Antibody Fv variants against Staphylococcus aureus UPF0358 protein MW0995

Target, MW0995: MAKQATMKNAALKQLTKDADEILHLIKVQLDNLTLPSCPLYEEVLDTQMFGLQKEVDFAVKLGLVDREDGKQIMLRLEKELSKLHEAFTLV

Starting Fv, numbered sequentially along each chain: VH: QVQLQQWGAGLLKPSETLSLTCAVYGGSIIYYIYSWIRQPPGKGLEWIGEIFLDIHRNYNPSLKSRVTMSVDTSKNQFSLKVSSVTAADTAVYFCAREFDEDTLEEVWGKGTTVTVSS VL: QSVLTQPPSASGTPGQRVSISCSGSSSNIGANAVWWYQQLPGTAPKLLIFENDKRPSGVPDRFSGSKSGTSASLAISGLRSEDEADYYCAAVDSSLNATVFGTGTKVTVL

Every structure and every verdict on binding here was computed, not measured.

1. The first step swapped heavy-chain Tyr31 to Glu and His56 to Ile. Tyr31 had lain against target Lys13, Thr16 and Lys17 and hydrogen-bonded to Asp20; His56 had touched target Leu12 and hydrogen-bonded to Asp69. The pair ranked far worse than the start, which remained the incumbent. The model could not place this variant reliably, so no new contacts explain the drop, though an acid near Asp20 may have been repelled.

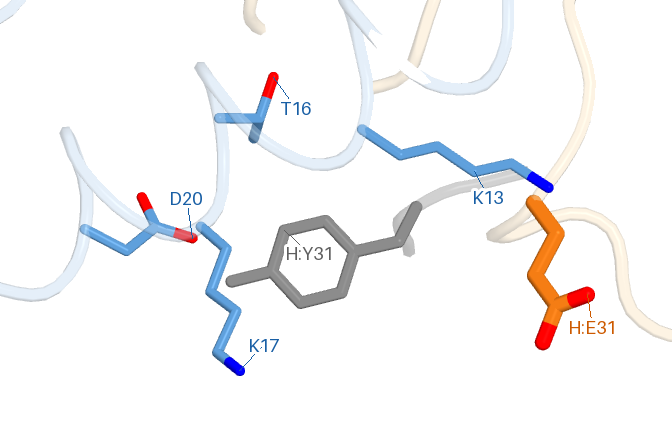
Heavy-chain Tyr31 (old, gray) to Glu (new, orange), with target Lys13, Thr16, Lys17 and Asp20 (blue). Here and below, any dashes link polar atoms that lie close in one sampled model; the text counts only contacts that most of the models share.

2. Light-chain Ala33 to Met and Asn52 to Met changed residues that respectively touched and grazed target Ala2. Predicted binding hardly moved. Met33 kept its contact and Met52 found no lasting partner, so the extra length apparently added little.

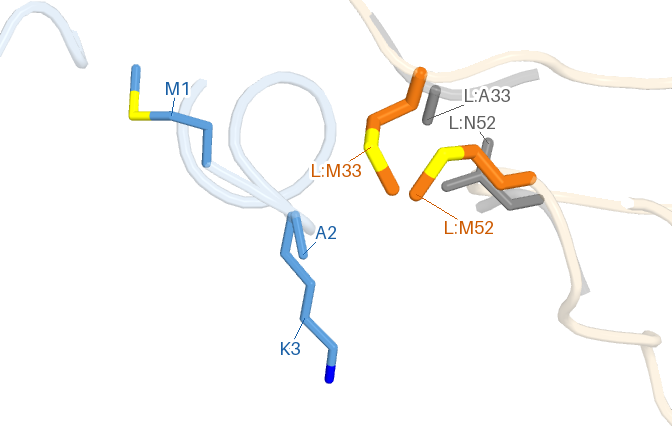
Light-chain Ala33 to Met and Asn52 to Met, near target Met1, Ala2 and Lys3.

3. Next came heavy-chain Tyr32 to Phe and Phe52 to Tyr. Tyr32 had brushed target Lys13, while Phe52 had rested on target Leu12 and Thr16. The variant ranked about level. Tyr52 added a hydrogen bond to Thr16, but Phe32 disengaged and the Fv shifted, losing nearby packing that may have offset the gain.

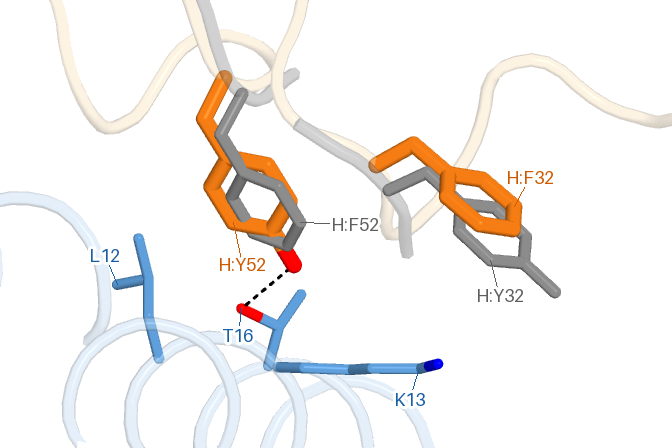
Heavy-chain Phe52 to Tyr and Tyr32 to Phe, with target Leu12, Lys13 and Thr16.

4. Heavy-chain Ile30 to Lys and light-chain Val92 to Phe replaced residues with no consistent target contact. This design was predicted to bind better and became the incumbent. Lys30 formed a salt bridge with target Asp20, Phe92 met target Lys3 and Gln4, and the repositioned Fv brought heavy-chain Ile37, Trp47 and Glu98 against target Met1. Charge pairing, aromatic packing or both could have been responsible.

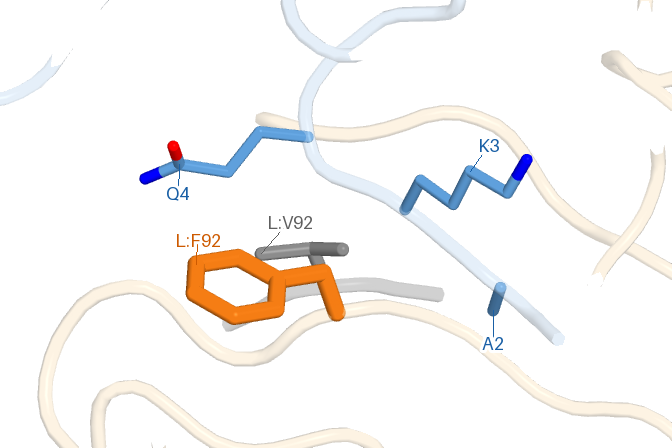
Light-chain Val92 to Phe, beside target Ala2, Lys3 and Gln4.

5. Light-chain Ser94 to Asp accompanied Thr99 to Asn. Only Thr99 had engaged the target, hydrogen-bonding to the Ala2 backbone. The ranking stayed about the same. Asn99 preserved that bond and reached target Met1, while Asp94 merely skimmed target Gln4.

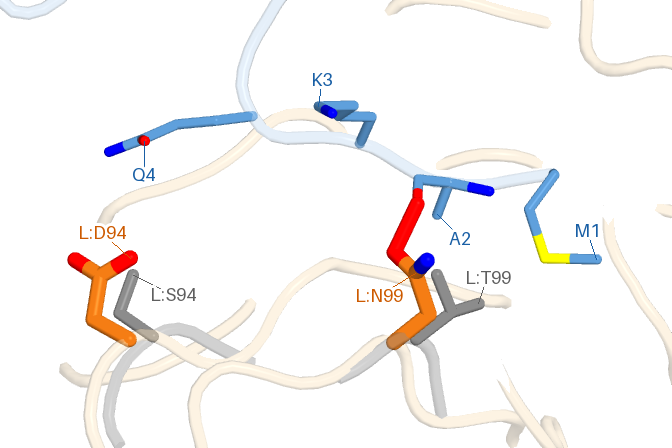
Light-chain Thr99 to Asn and Ser94 to Asp, with target Met1 through Gln4.

6. Heavy-chain Phe52 to Leu removed the ring lying on target Leu12 and Thr16. The swap was expected neither to help nor to hurt. Leu52 retained the Leu12 contact, suggesting that a smaller hydrophobic group sufficed on this helix.

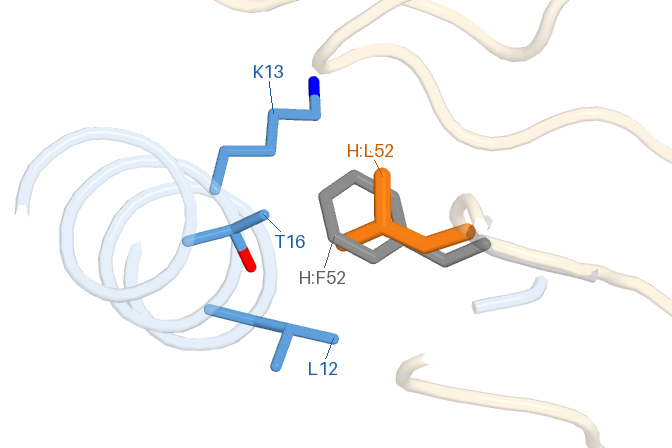
Heavy-chain Phe52 to Leu, with target Leu12, Lys13 and Thr16.

7. This step combined heavy-chain Phe99 to Glu and Glu106 to Phe. Phe99's backbone had hydrogen-bonded to target Lys3, and Glu106 to the backbone of target Met1. The result ranked alongside the incumbent. Both bonds disappeared, but the Fv moved and heavy-chain Glu98 bonded to target Asn9, perhaps compensating.

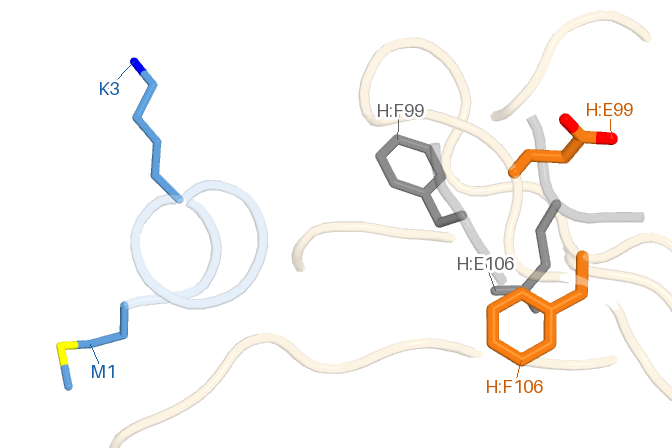
Heavy-chain Phe99 to Glu and Glu106 to Phe, near target Met1 and Lys3.

8. Light-chain Thr99 to Val replaced the hydroxyl bonded to the backbone of target Ala2. Predicted binding was essentially unchanged. The similarly shaped valine nestled against target Met1 and Ala2, so that hydrogen bond appeared dispensable.

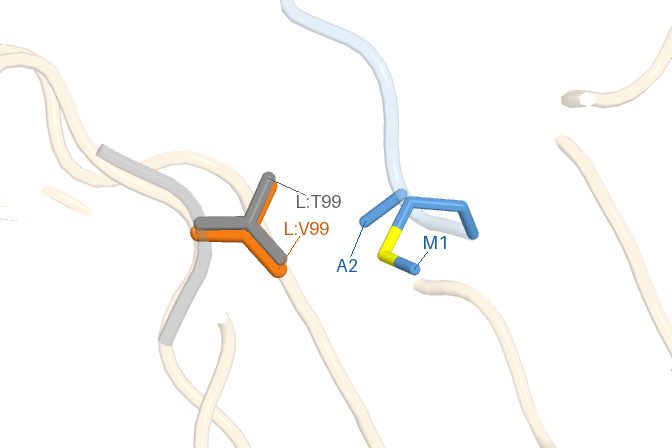
Light-chain Thr99 to Val, beside target Met1 and Ala2.

9. Heavy-chain Ile33 to Phe enlarged a residue touching target Asn9. By the model, this variant was more likely to bind, and it became the incumbent. Phe33 reached both Asn9 and Leu12, while heavy-chain Phe52 and Ile55 gained contacts with target Lys13 and Leu12, respectively. The ring probably completed a hydrophobic cluster against the helix.

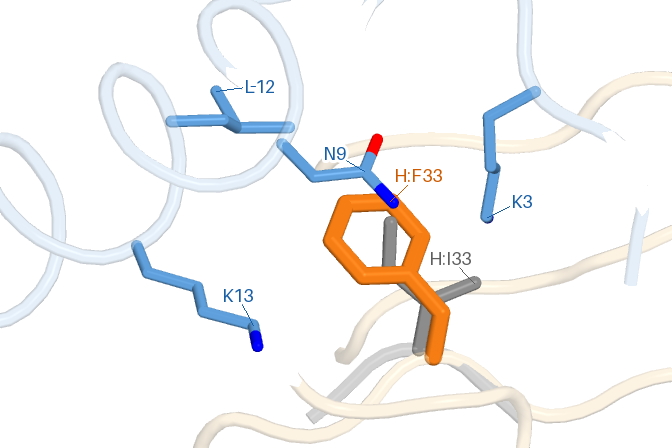
Heavy-chain Ile33 to Phe, with target Lys3, Asn9, Leu12 and Lys13.

10. Light-chain Asp53 to Asn, at a position without a target partner, came with Thr99 to Asn, at the one bonded to target Ala2. The ranking barely changed. Asn53 stayed unengaged and Asn99 kept the backbone bond, its amide apparently standing in for the hydroxyl.

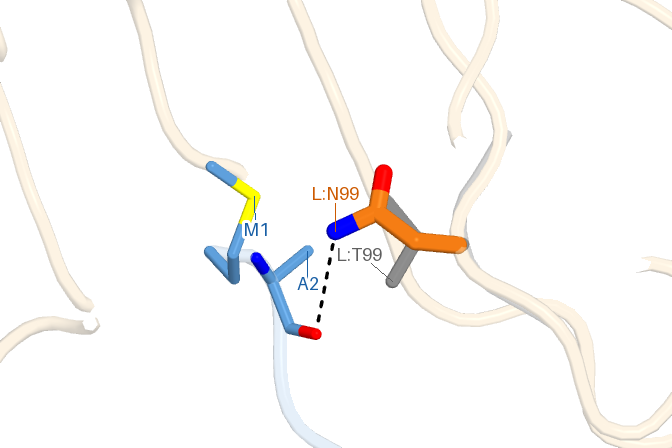
Light-chain Thr99 to Asn, near target Met1 and Ala2.

11. Light-chain Ser94 to Asp and Thr99 to Asn returned on the newer incumbent, where Ser94 was still unengaged and Thr99 still bonded to target Ala2. Again the pair ranked about level. Asn99 kept that bond and Asp94 hydrogen-bonded to target Gln4, a reminder that an added bond need not improve a prediction.

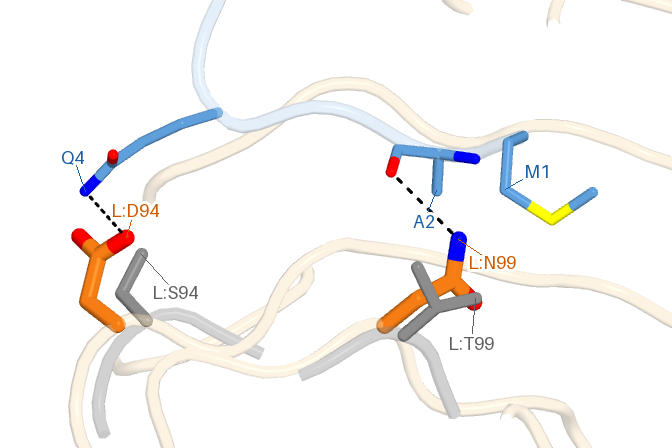
Light-chain Thr99 to Asn and Ser94 to Asp, with target Met1, Ala2 and Gln4.

12. Heavy-chain Phe52 to Ser was paired with Glu98 to Met. Phe52 had covered target Leu12, Lys13 and Thr16; Glu98 had touched target Met1 and formed a salt bridge with Lys3. The design was predicted to bind far worse. Ser52 lost hold of the helix, and Met98 kept the packing without the salt bridge. Lost hydrophobic bulk, lost charge or both could explain it.

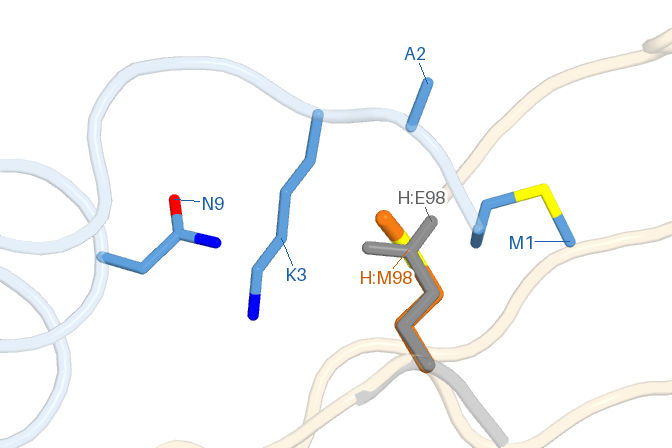
Heavy-chain Glu98 to Met, with target Met1, Ala2, Lys3 and Asn9.

13. Heavy-chain His56 to Phe came with light-chain Phe92 to Leu. His56 had contacted target Leu12 and hydrogen-bonded to Asp69, and Phe92 had lain along target Lys3 and Gln4. This variant ranked far worse. Phe56 still touched both partners but could not bond to Asp69; Leu92 lost Lys3 while gaining a backbone bond to target Ala2. An unsatisfied carboxylate was a plausible cost, though neither swap was tested alone.

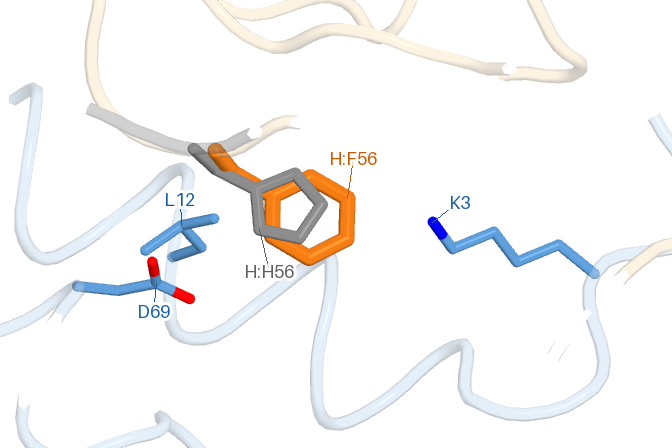
Heavy-chain His56 to Phe, near target Lys3, Leu12 and Asp69.

14. Heavy-chain Asp54 to Glu lengthened the acid paired with target Arg76. The model saw little difference. The salt bridge survived, suggesting that the flexible arginine accommodated either length.

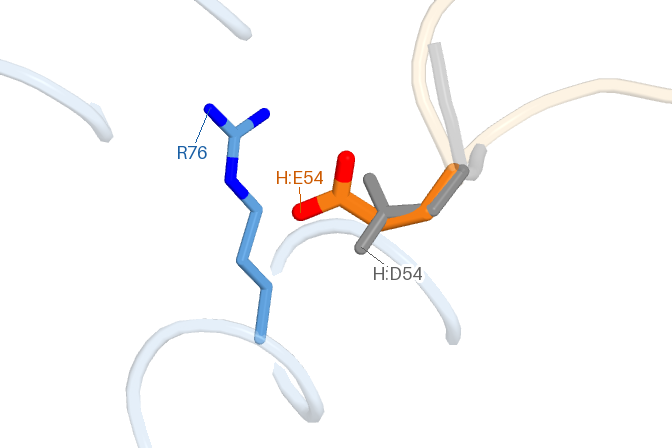
Heavy-chain Asp54 to Glu, beside target Arg76.

15. Heavy-chain Phe33 to His altered the ring on target Asn9 and Leu12. The swap was expected to hurt slightly. His33 touched target Lys3 and Asn9 but left Leu12, as did heavy-chain Ile55 and His56. The smaller, more polar ring probably supported the hydrophobic cluster less well.

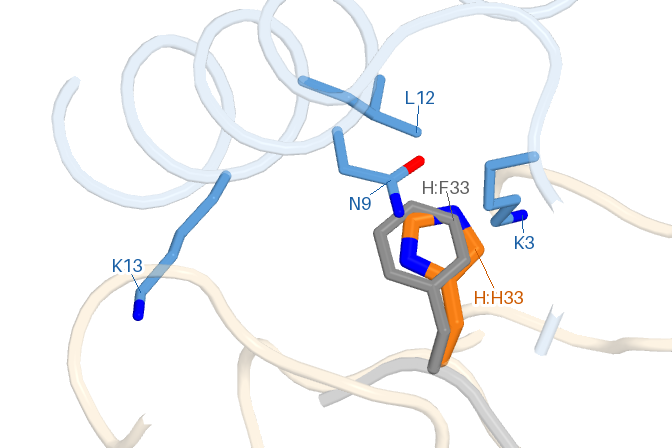
Heavy-chain Phe33 to His, with target Lys3, Asn9, Leu12 and Lys13.

16. Heavy-chain His56 to Arg and light-chain Thr99 to Trp replaced hydrogen-bond partners of target Asp69 and Ala2, respectively. The pair roughly tied with the incumbent. Arg56 formed a salt bridge with Asp69 and bonded to target Asn9, while Trp99 leaned on target Ala5. Unlike Ile or Phe, Arg still offered Asp69 a donor, which may explain its tolerance.

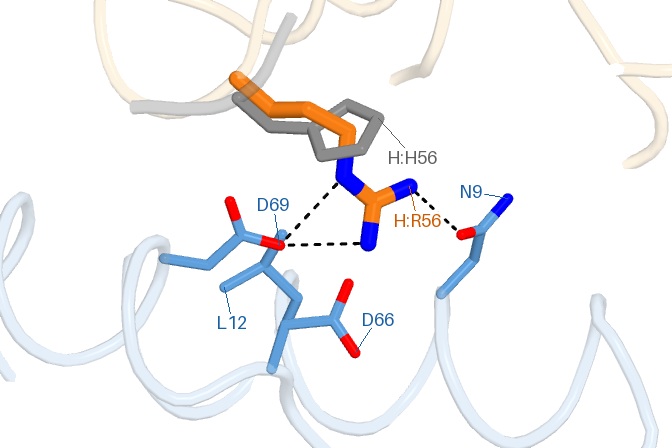
Heavy-chain His56 to Arg, with target Asn9, Leu12, Asp66 and Asp69.

17. Heavy-chain Tyr31 to Met accompanied Ser35 to Thr. Tyr31 had spanned target Thr16, Lys17 and Asp20, and Ser35 had grazed target Met1. Predicted binding held steady. Thr35 settled against Met1 and Met31 retained Thr16 and Lys17, although Asp20 lost its bonds to heavy-chain positions 30 and 31. Uncharged bulk at 31 may have mattered more than the hydroxyl.

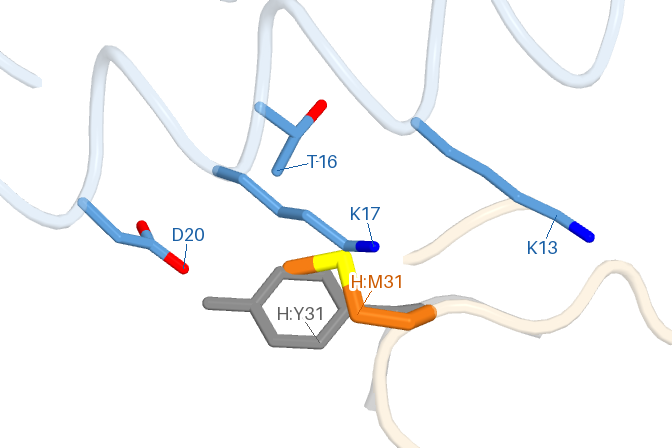
Heavy-chain Tyr31 to Met, with target Lys13, Thr16, Lys17 and Asp20.

18. Light-chain Phe92 to Trp enlarged the ring against target Lys3 and Gln4. It ranked about the same. Trp92 kept both contacts, so either aromatic seemed adequate for this loop.

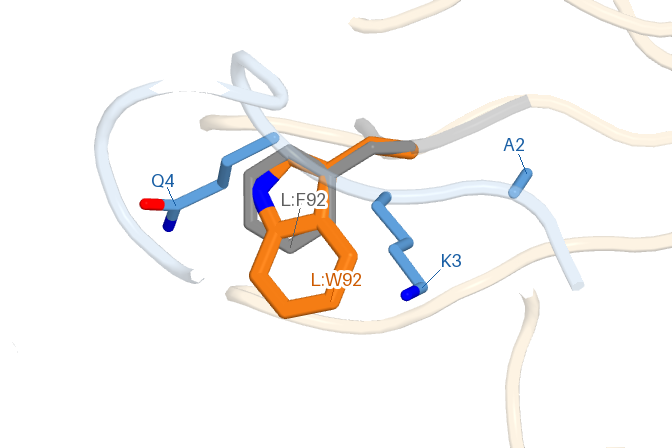
Light-chain Phe92 to Trp, beside target Ala2, Lys3 and Gln4.

19. Heavy-chain Phe99 to Leu was combined with light-chain Ser94 to Asp. Phe99 had only brushed target Met1, and Ser94 had lacked a regular partner. The variant ranked slightly better and became the incumbent. Leu99 skimmed target Met1 and Lys13, Asp94 hydrogen-bonded to target Gln4, and heavy-chain Glu101 gained contact with Lys13. Asp94 had brought no gain alongside light-chain Asn99, so Leu99 or the combination may have mattered.

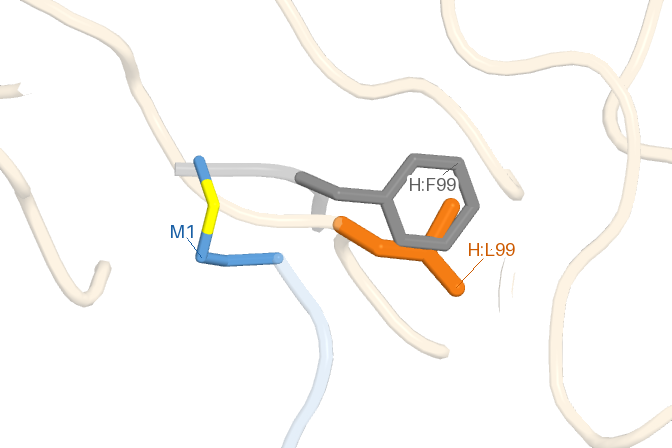
Heavy-chain Phe99 to Leu, near target Met1.

That design was the best overall and ranked far better than the start. It carried heavy-chain Ile30 to Lys, Ile33 to Phe and Phe99 to Leu, plus light-chain Val92 to Phe and Ser94 to Asp.

Final Fv: VH: QVQLQQWGAGLLKPSETLSLTCAVYGGSIKYYFYSWIRQPPGKGLEWIGEIFLDIHRNYNPSLKSRVTMSVDTSKNQFSLKVSSVTAADTAVYFCARELDEDTLEEVWGKGTTVTVSS VL: QSVLTQPPSASGTPGQRVSISCSGSSSNIGANAVWWYQQLPGTAPKLLIFENDKRPSGVPDRFSGSKSGTSASLAISGLRSEDEADYYCAAFDDSLNATVFGTGTKVTVL

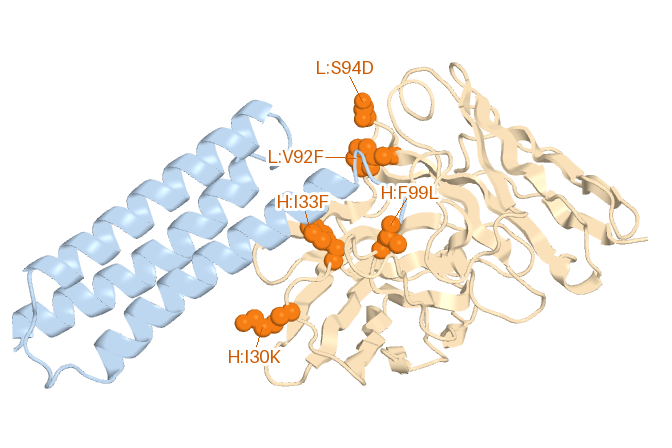
The final complex, with the target pale blue, the binder pale orange and side chains differing from the start as orange spheres.

Along the target helix from Asn9 to Asp20, the predictions favored hydrophobic bulk at heavy-chain 31, 33 and 52, with Phe33 the best-supported single choice and Ile55 packing alongside. Complementary charges surrounded this patch: heavy-chain Lys30 faced target Asp20, Asp100 and Glu101 faced target Lys13, and an acid at 54 faced target Arg76. Heavy-chain 56 fared best with a donor for target Asp69, either His or Arg.

At the target's N-terminus, the favored designs enclosed Met1 with heavy-chain Ile37, Trp47 and Trp108, met target Lys3 with heavy-chain Glu50 and Glu98, and kept an aromatic at light-chain 92. Light-chain 99 was permissive. The predictions argued mildly against His at heavy-chain 33. They also disfavored heavy-chain Glu31, Ser52, Met98 or a nonpolar residue at 56, and light-chain Leu92, although each of those was tested only as part of a pair.